Designing a minibinder against an AbrB/MazE/SpoVT family protein

The target was an AbrB/MazE/SpoVT family DNA-binding domain-containing protein from the DPANN group.

Target sequence: MKMHCFNCNKDMEKIKDKFYGFEIDAWKCNGCKEVIYDEEDIQPILQYNKLKESKKSLTVTVGVLGKSKVFRIPKIAEEIYGINKGEKLKFDLKPNEISIKFNNKLYKH

Starting binder: DEERLEEIEKQGRAIIIHYLLKEYEKEGESAERVLRKMDKAIKKFRRAARKLARAAARGDAPEIIKLIKKLAIKIINN

Computed backbone of the complex, before any changes:
Amino acid sequence: MKMHCFNCNKDMEKIKDKFYGFEIDAWKCNGCKEVIYDEEDIQPILQYNKLKESKKSLTVTVGVLGKSKVFRIPKIAEEIYGINKGEKLKFDLKPNEISIKFNNKLYKH
Amino acid sequence: DEERLEEIEKQGRAIIIHYLLKEYEKEGESAERVLRKMDKAIKKFRRAARKLARAAARGDAPEIIKLIKKLAIKIINN
């Protein structure tokens, strides 16, 4: 989709921007320099915020697959982050904590 | 023409997000509260926008954007 500046009526340029700590695509007007955001790029951040506002912990149950322990990625995490089949995730081991790092990607439609 | 309606709806949502950010920044609200209000406003816009876009499908782009701005202001004030 092509975005037009509603102030200048000029075509806008697709850019990478920061929105509340997340890197997302945005549109920037070459004239007035206003930045606007598509809802589709904002939506995962809205979902993330709603989860944080609820203060609910995500809980997963450890299961077994053959001789291996497994757990399912919570659906809400899939809706927020761009986690794809075959993607390699980095496990960062700490005392009493395992951190799973993504490539700082949000879910794209 | 369905592609045109979809573009109008996407532009309208982007315009709503823009106005909400500008308005809530003036009020000094926290990021968490701005995002919550934005989520609610986008949902209100989605419910209203399909009817508006169809009614304005024969208008030119500046007229449609003007109507979307008017709807956005109404949503922000409610």

Every structure and binding outcome here was predicted by computer, and none was measured.

The first mutant swapped E to L at position 7 and K to N at position 22, both in the binder's first helix. It scored below the starting design. Leucine still lay against target M1, but asparagine lost the lysine's salt bridge to target E34. Either swap could have been responsible.

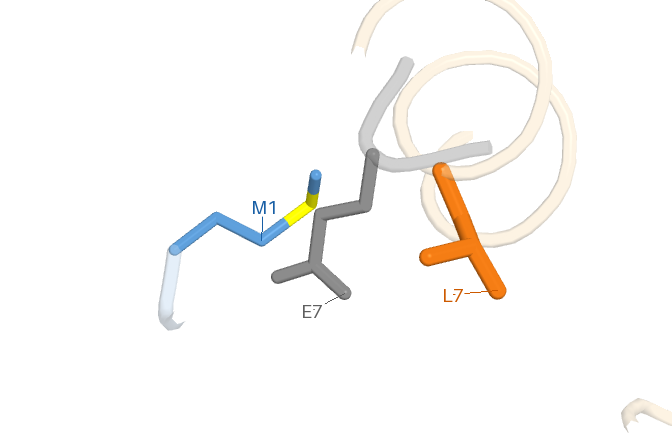
E to L at binder position 7 beside target M1, with the old side chain gray, the new one orange and target residues blue. Here and below, any dashes link polar atoms that lie close in one sampled model; a bond that most other predictions lack is treated as absent in the text.

Swapping K to L at position 69, in the third helix, left the score about level. The lysine had rested on target F6, while leucine found no lasting partner, so that contact seemed dispensable.

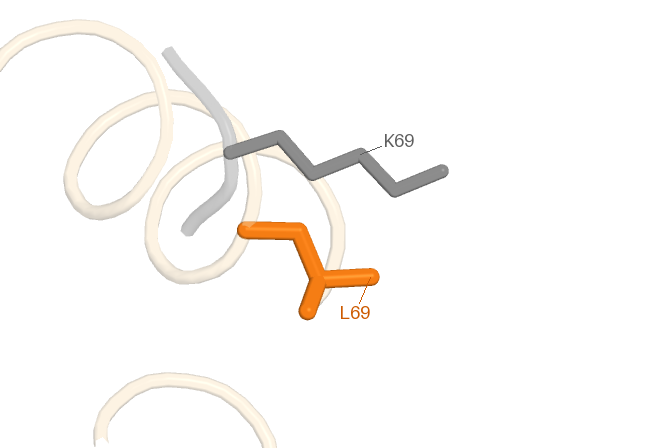
K to L at position 69, old binder overlaid on the new pose, with no target residue close enough to draw.

With E to Y at position 32 and V to Y at position 34, both in the second helix, the binder was expected to be weaker. Position 32 traded a backbone hydrogen bond to target N49 for contact with K50, and the other tyrosine reached target L46. The binder shifted, and its first helix lost contacts with target Y37 and E34. Perhaps the rings were too bulky.

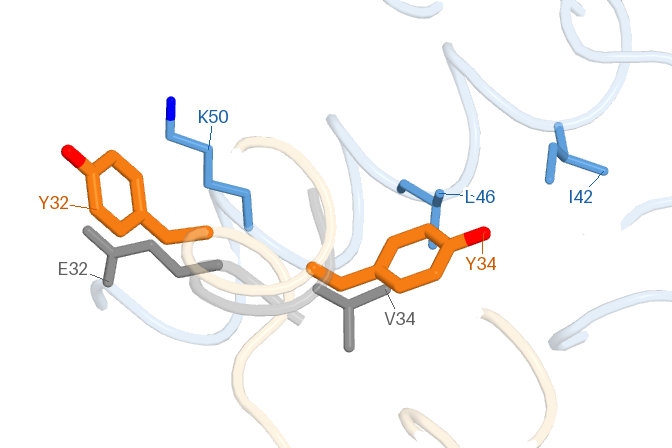
The tyrosine swaps at positions 32 and 34, old binder overlaid on the new pose, with target I42, L46 and K50.

K to Y at position 10 scored much like the incumbent, still the starting design. Tyrosine kept target M1, added M3 and replaced a salt bridge to E40 with a hydrogen bond to D38, apparently an even trade.

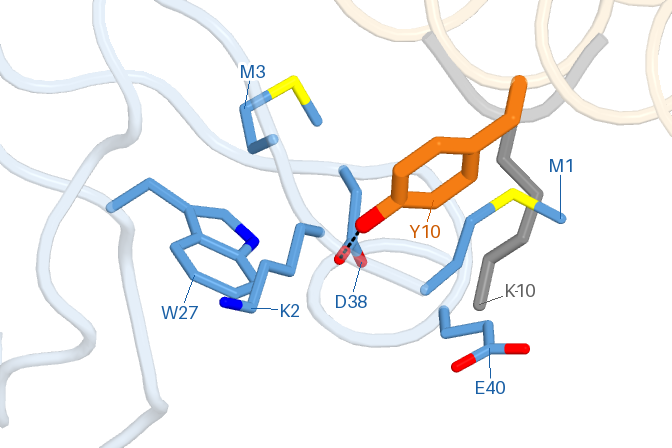
K to Y at position 10, with target M1, M3, D38 and E40.

V to P at position 34 gave a mutant expected to bind more weakly. Both residues only grazed target Y20, but the neighboring binder L35 lost target I45. Proline lacks the amide hydrogen that helices rely on, so it may have distorted the second helix.

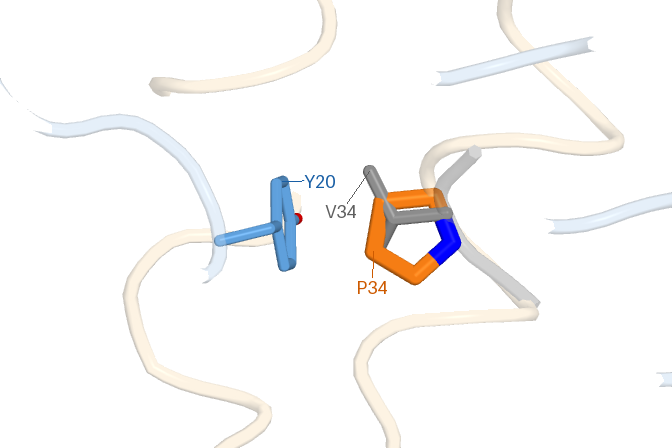
V to P at position 34, near target Y20.

On its own, K to N at position 22 made little difference to the score. The salt bridge to target E34 vanished, while binder M38 gained contact with target F19. The bridge thus looked optional, suggesting that the first mutant had suffered from its leucine or from the combination.

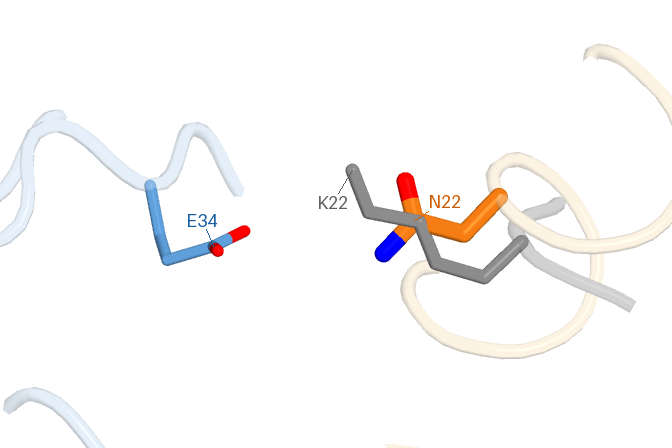
K to N at position 22, beside target E34.

The next mutant paired K to Q at position 22 with L to V at position 35, and it scored above the incumbent. Glutamine had no steady partner. Leucine had touched target F19, Y20, I45, L46 and N49, whereas valine kept only L46. The binder settled differently, bringing its L21 onto target I42 and its Y24 onto target Y20 and L46. That repacking may explain the gain, though neither swap could claim it alone. Both were carried forward.

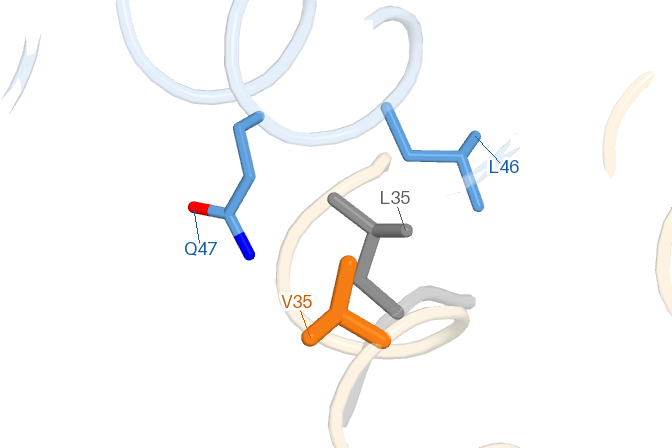
L to V at position 35, old binder overlaid on the new pose, with target L46 and Q47.

A weaker binder was expected from K to R at position 10 with Q to F at position 11. Arginine moved the salt bridge from target E40 to D38. Phenylalanine spread across target M3, H4 and F6, but could not reproduce glutamine's hydrogen bond to the H4 backbone. Binder H18, P62 and I65 also lost contacts, so the added hydrophobic surface may have cost more than it offered.

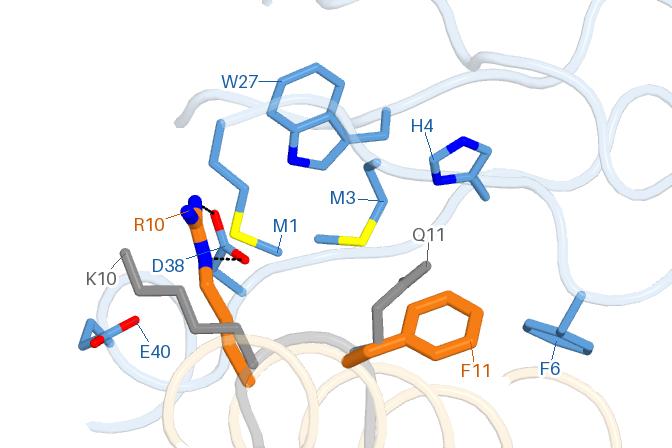
K to R at position 10 and Q to F at position 11, with target M1, M3, H4, F6, D38 and E40.

E to M at position 25, together with A to D at position 31, scored far below the incumbent. The glutamate had only brushed target F19 and Y20, while the alanine had sat against target N49 and K50, its backbone hydrogen-bonded to E53. No reliable pose emerged for the mutant. An acid near E53 might have been unwelcome, but that remained a guess.

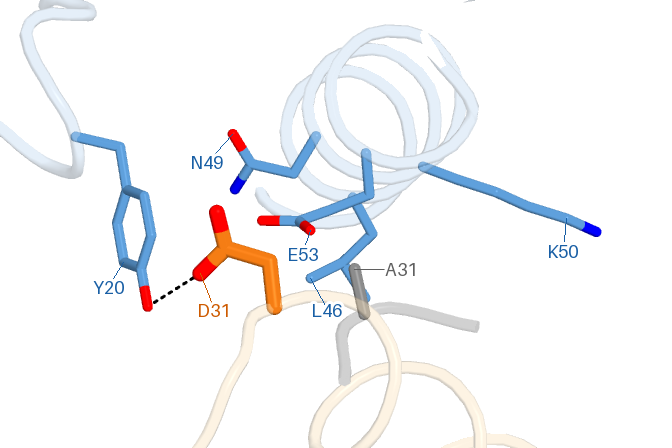
A to D at position 31, with target Y20, N49, K50 and E53.

After a swap of H to M at position 18, the binder was expected to be much weaker. Histidine had touched target F6, E34 and I36 and hydrogen-bonded to E34. Methionine lost both F6 and that bond, and binder Y19, I65 and K69 lost contacts along the same target loop. A flexible, nonpolar chain seemed a poor substitute at this partly polar site.

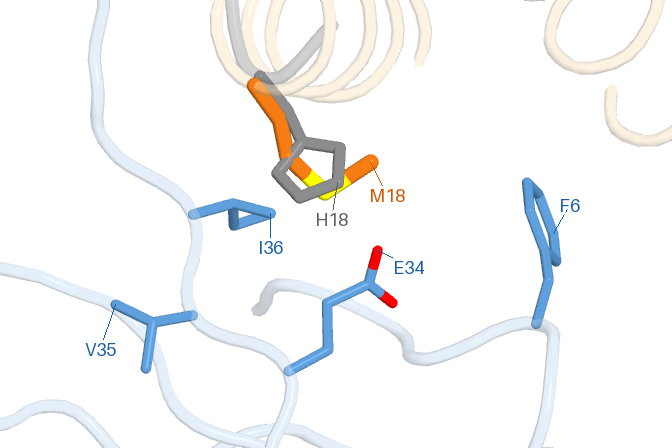
H to M at position 18, with target F6, E34 and I36.

M to K at position 38, in the second helix, was expected to make a stronger binder. Methionine had lain against target E39, Q43 and L46. Lysine gave up L46 but formed a salt bridge with E39 and a hydrogen bond with Q43, and binder V34 now reached L46. A positive tip evidently suited these acidic and polar neighbors. This mutant became the incumbent.

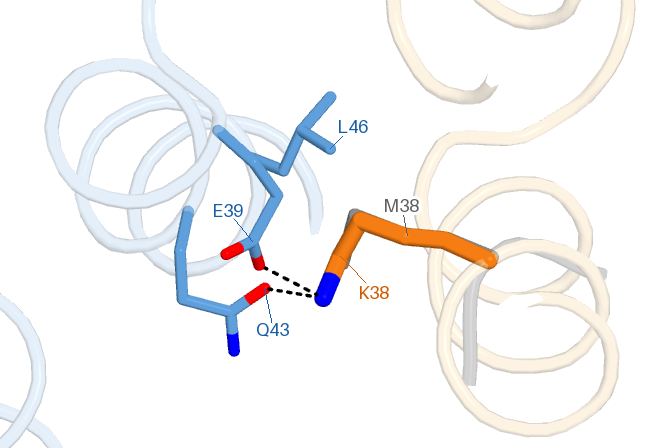
M to K at position 38, with target E39, Q43 and L46.

Swapping A to Q at position 31 put the score far below the incumbent's. Glutamine kept alanine's contacts and added a hydrogen bond to target Y20, yet binder H18 lost its packing on target E34, and binder L21 left target Y37 and I42. The longer side chain may have pried the first helix away.

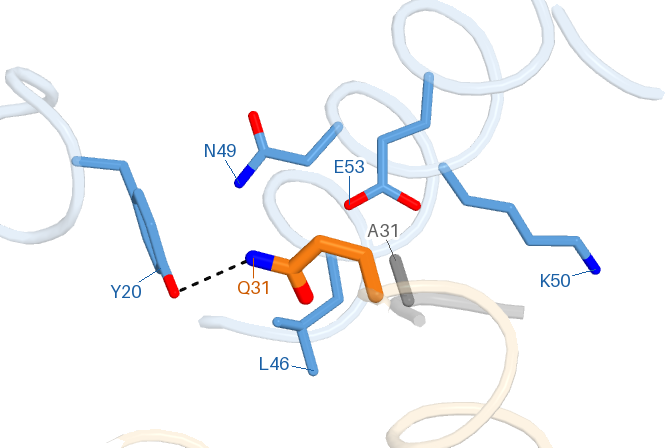
A to Q at position 31, with target Y20, N49, K50 and E53.

Combining A to L at position 31 with E to D at position 32 produced a mutant expected to bind more weakly. Leucine reached target Y20, and aspartate gained a salt bridge to target K50. However, binder L21 again lost target Y37 and I42, and binder Y24 lost target Y20. The swaps were not separated, but the pattern fitted a shortage of room at position 31.

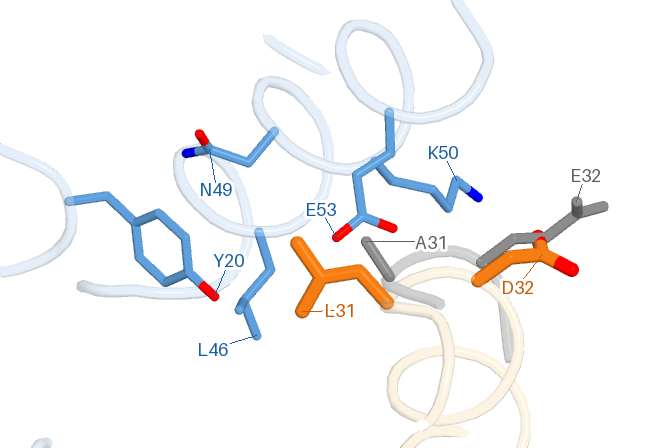
A to L at position 31 and E to D at position 32, with target Y20, N49, K50 and E53.

R to I at position 13 and V to L at position 35 together scored above the incumbent. Isoleucine stayed against target E39 but surrendered arginine's salt bridges to E39 and E40, and binder H18 lost its hydrogen bond to target E34. The restored leucine now covered target L46, Q47 and K50, largely different neighbors from its original ones. Fuller packing may have outweighed the polar losses, though the credit could not be divided. Both swaps were kept.

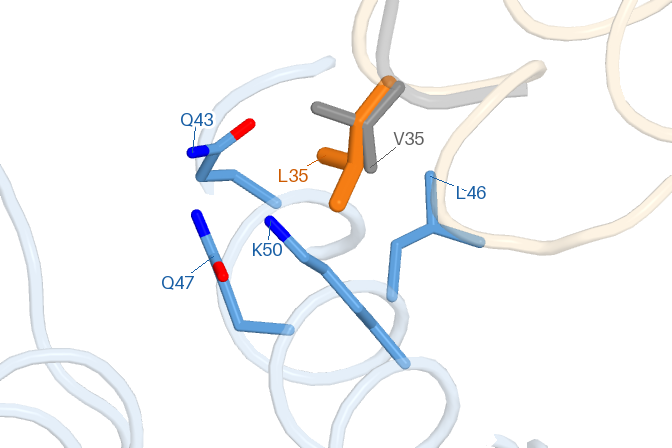
V to L at position 35, with target L46, Q47 and K50.

The score hardly moved with R to L at position 4 and H to R at position 18. Neither residue at position 4 held on to the target. Arginine at 18 preserved the contacts with target F6, E34 and I36 and added a salt bridge to E34. Unlike methionine, it offered both reach to F6 and a polar group, which may explain why it was tolerated.

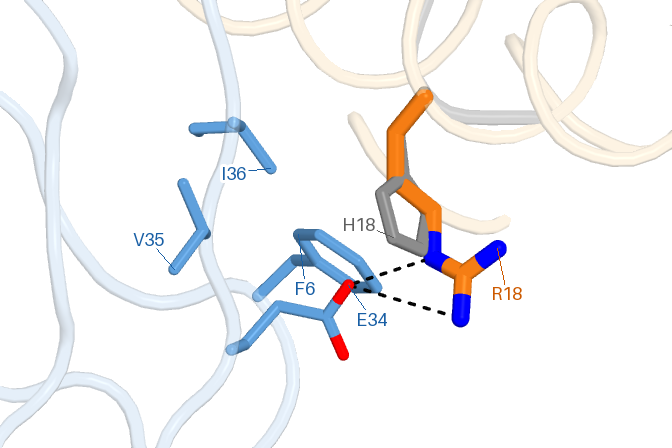
H to R at position 18, with target F6, E34 and I36.

A much weaker binder was expected from E to W at position 32. Glutamate had rested on target K50, but tryptophan lay against Y20, L46 and N49 instead. Binder Q11 lost its hydrogen bond to target H4, and binder Y24 lost its bond to target E53. The large ring probably disturbed the fit well beyond its own site.

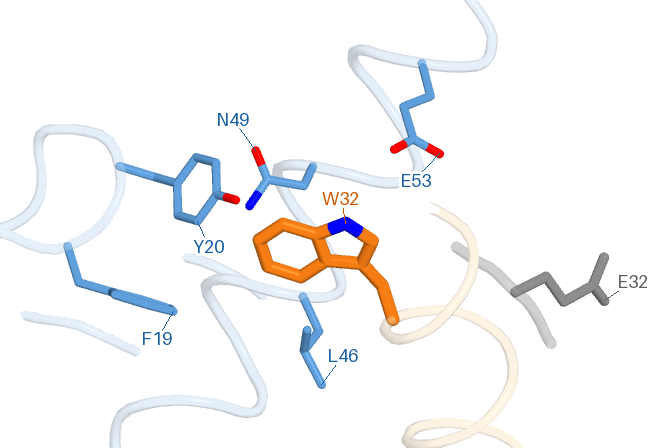
E to W at position 32, old binder overlaid on the new pose, with target Y20, L46 and N49.

K to R at position 10 with I to V at position 15 scored about even with the incumbent. These conservative swaps kept the same partners, target M1 and F6 respectively, and were not carried forward.

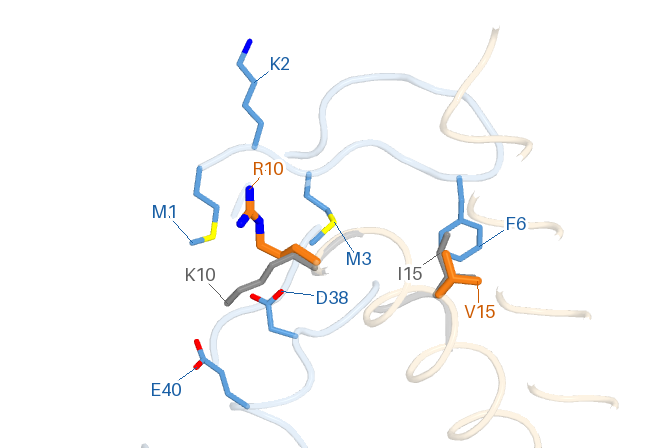
K to R at position 10 and I to V at position 15, with target M1 and F6.

The best design overall was therefore the mutant that introduced I13 and restored L35. It scored far above the start, with a confidently predicted interface, and differed only by R to I at position 13, K to Q at position 22 and M to K at position 38.

Final binder: DEERLEEIEKQGIAIIIHYLLQEYEKEGESAERVLRKKDKAIKKFRRAARKLARAAARGDAPEIIKLIKKLAIKIINN

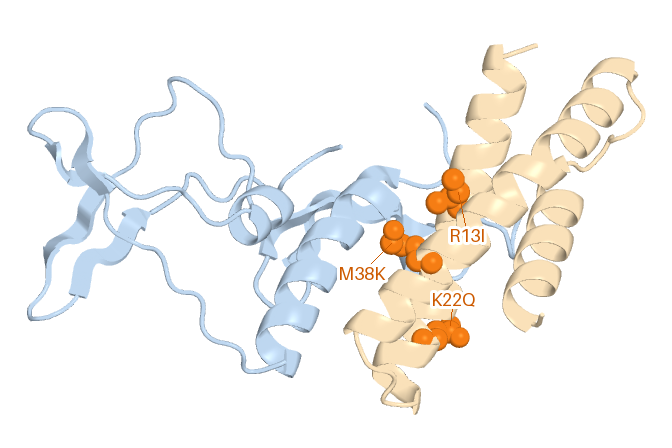
The final complex, with the target pale blue, the binder pale orange and side chains that differ from the start as orange spheres.

For this target, the predictions favored hydrophobic packing supported by well-placed polar groups. In the first helix, that meant binder I17 and L21 against target I42, with L21 also on target F19 and Y37, and binder Y24 across target Y20, L46 and N49. Target F6 was covered by binder I15, H18, Y19 and I65. Position 18 did best with histidine or arginine facing target E34, and position 11 with a glutamine bonded to the target H4 backbone. In the second helix, the preferences were a small alanine at 31, an aliphatic residue at 35 against target L46, and lysine at 38 facing target E39 and Q43. Positions 10, 22 and 69 were more forgiving.

The predictions argued against larger residues at 31, aromatic rings at 32, proline at 34 and methionine at 18. Extra contacts at one position repeatedly came with losses elsewhere, so the favored side chains were those that let the whole interface stay seated.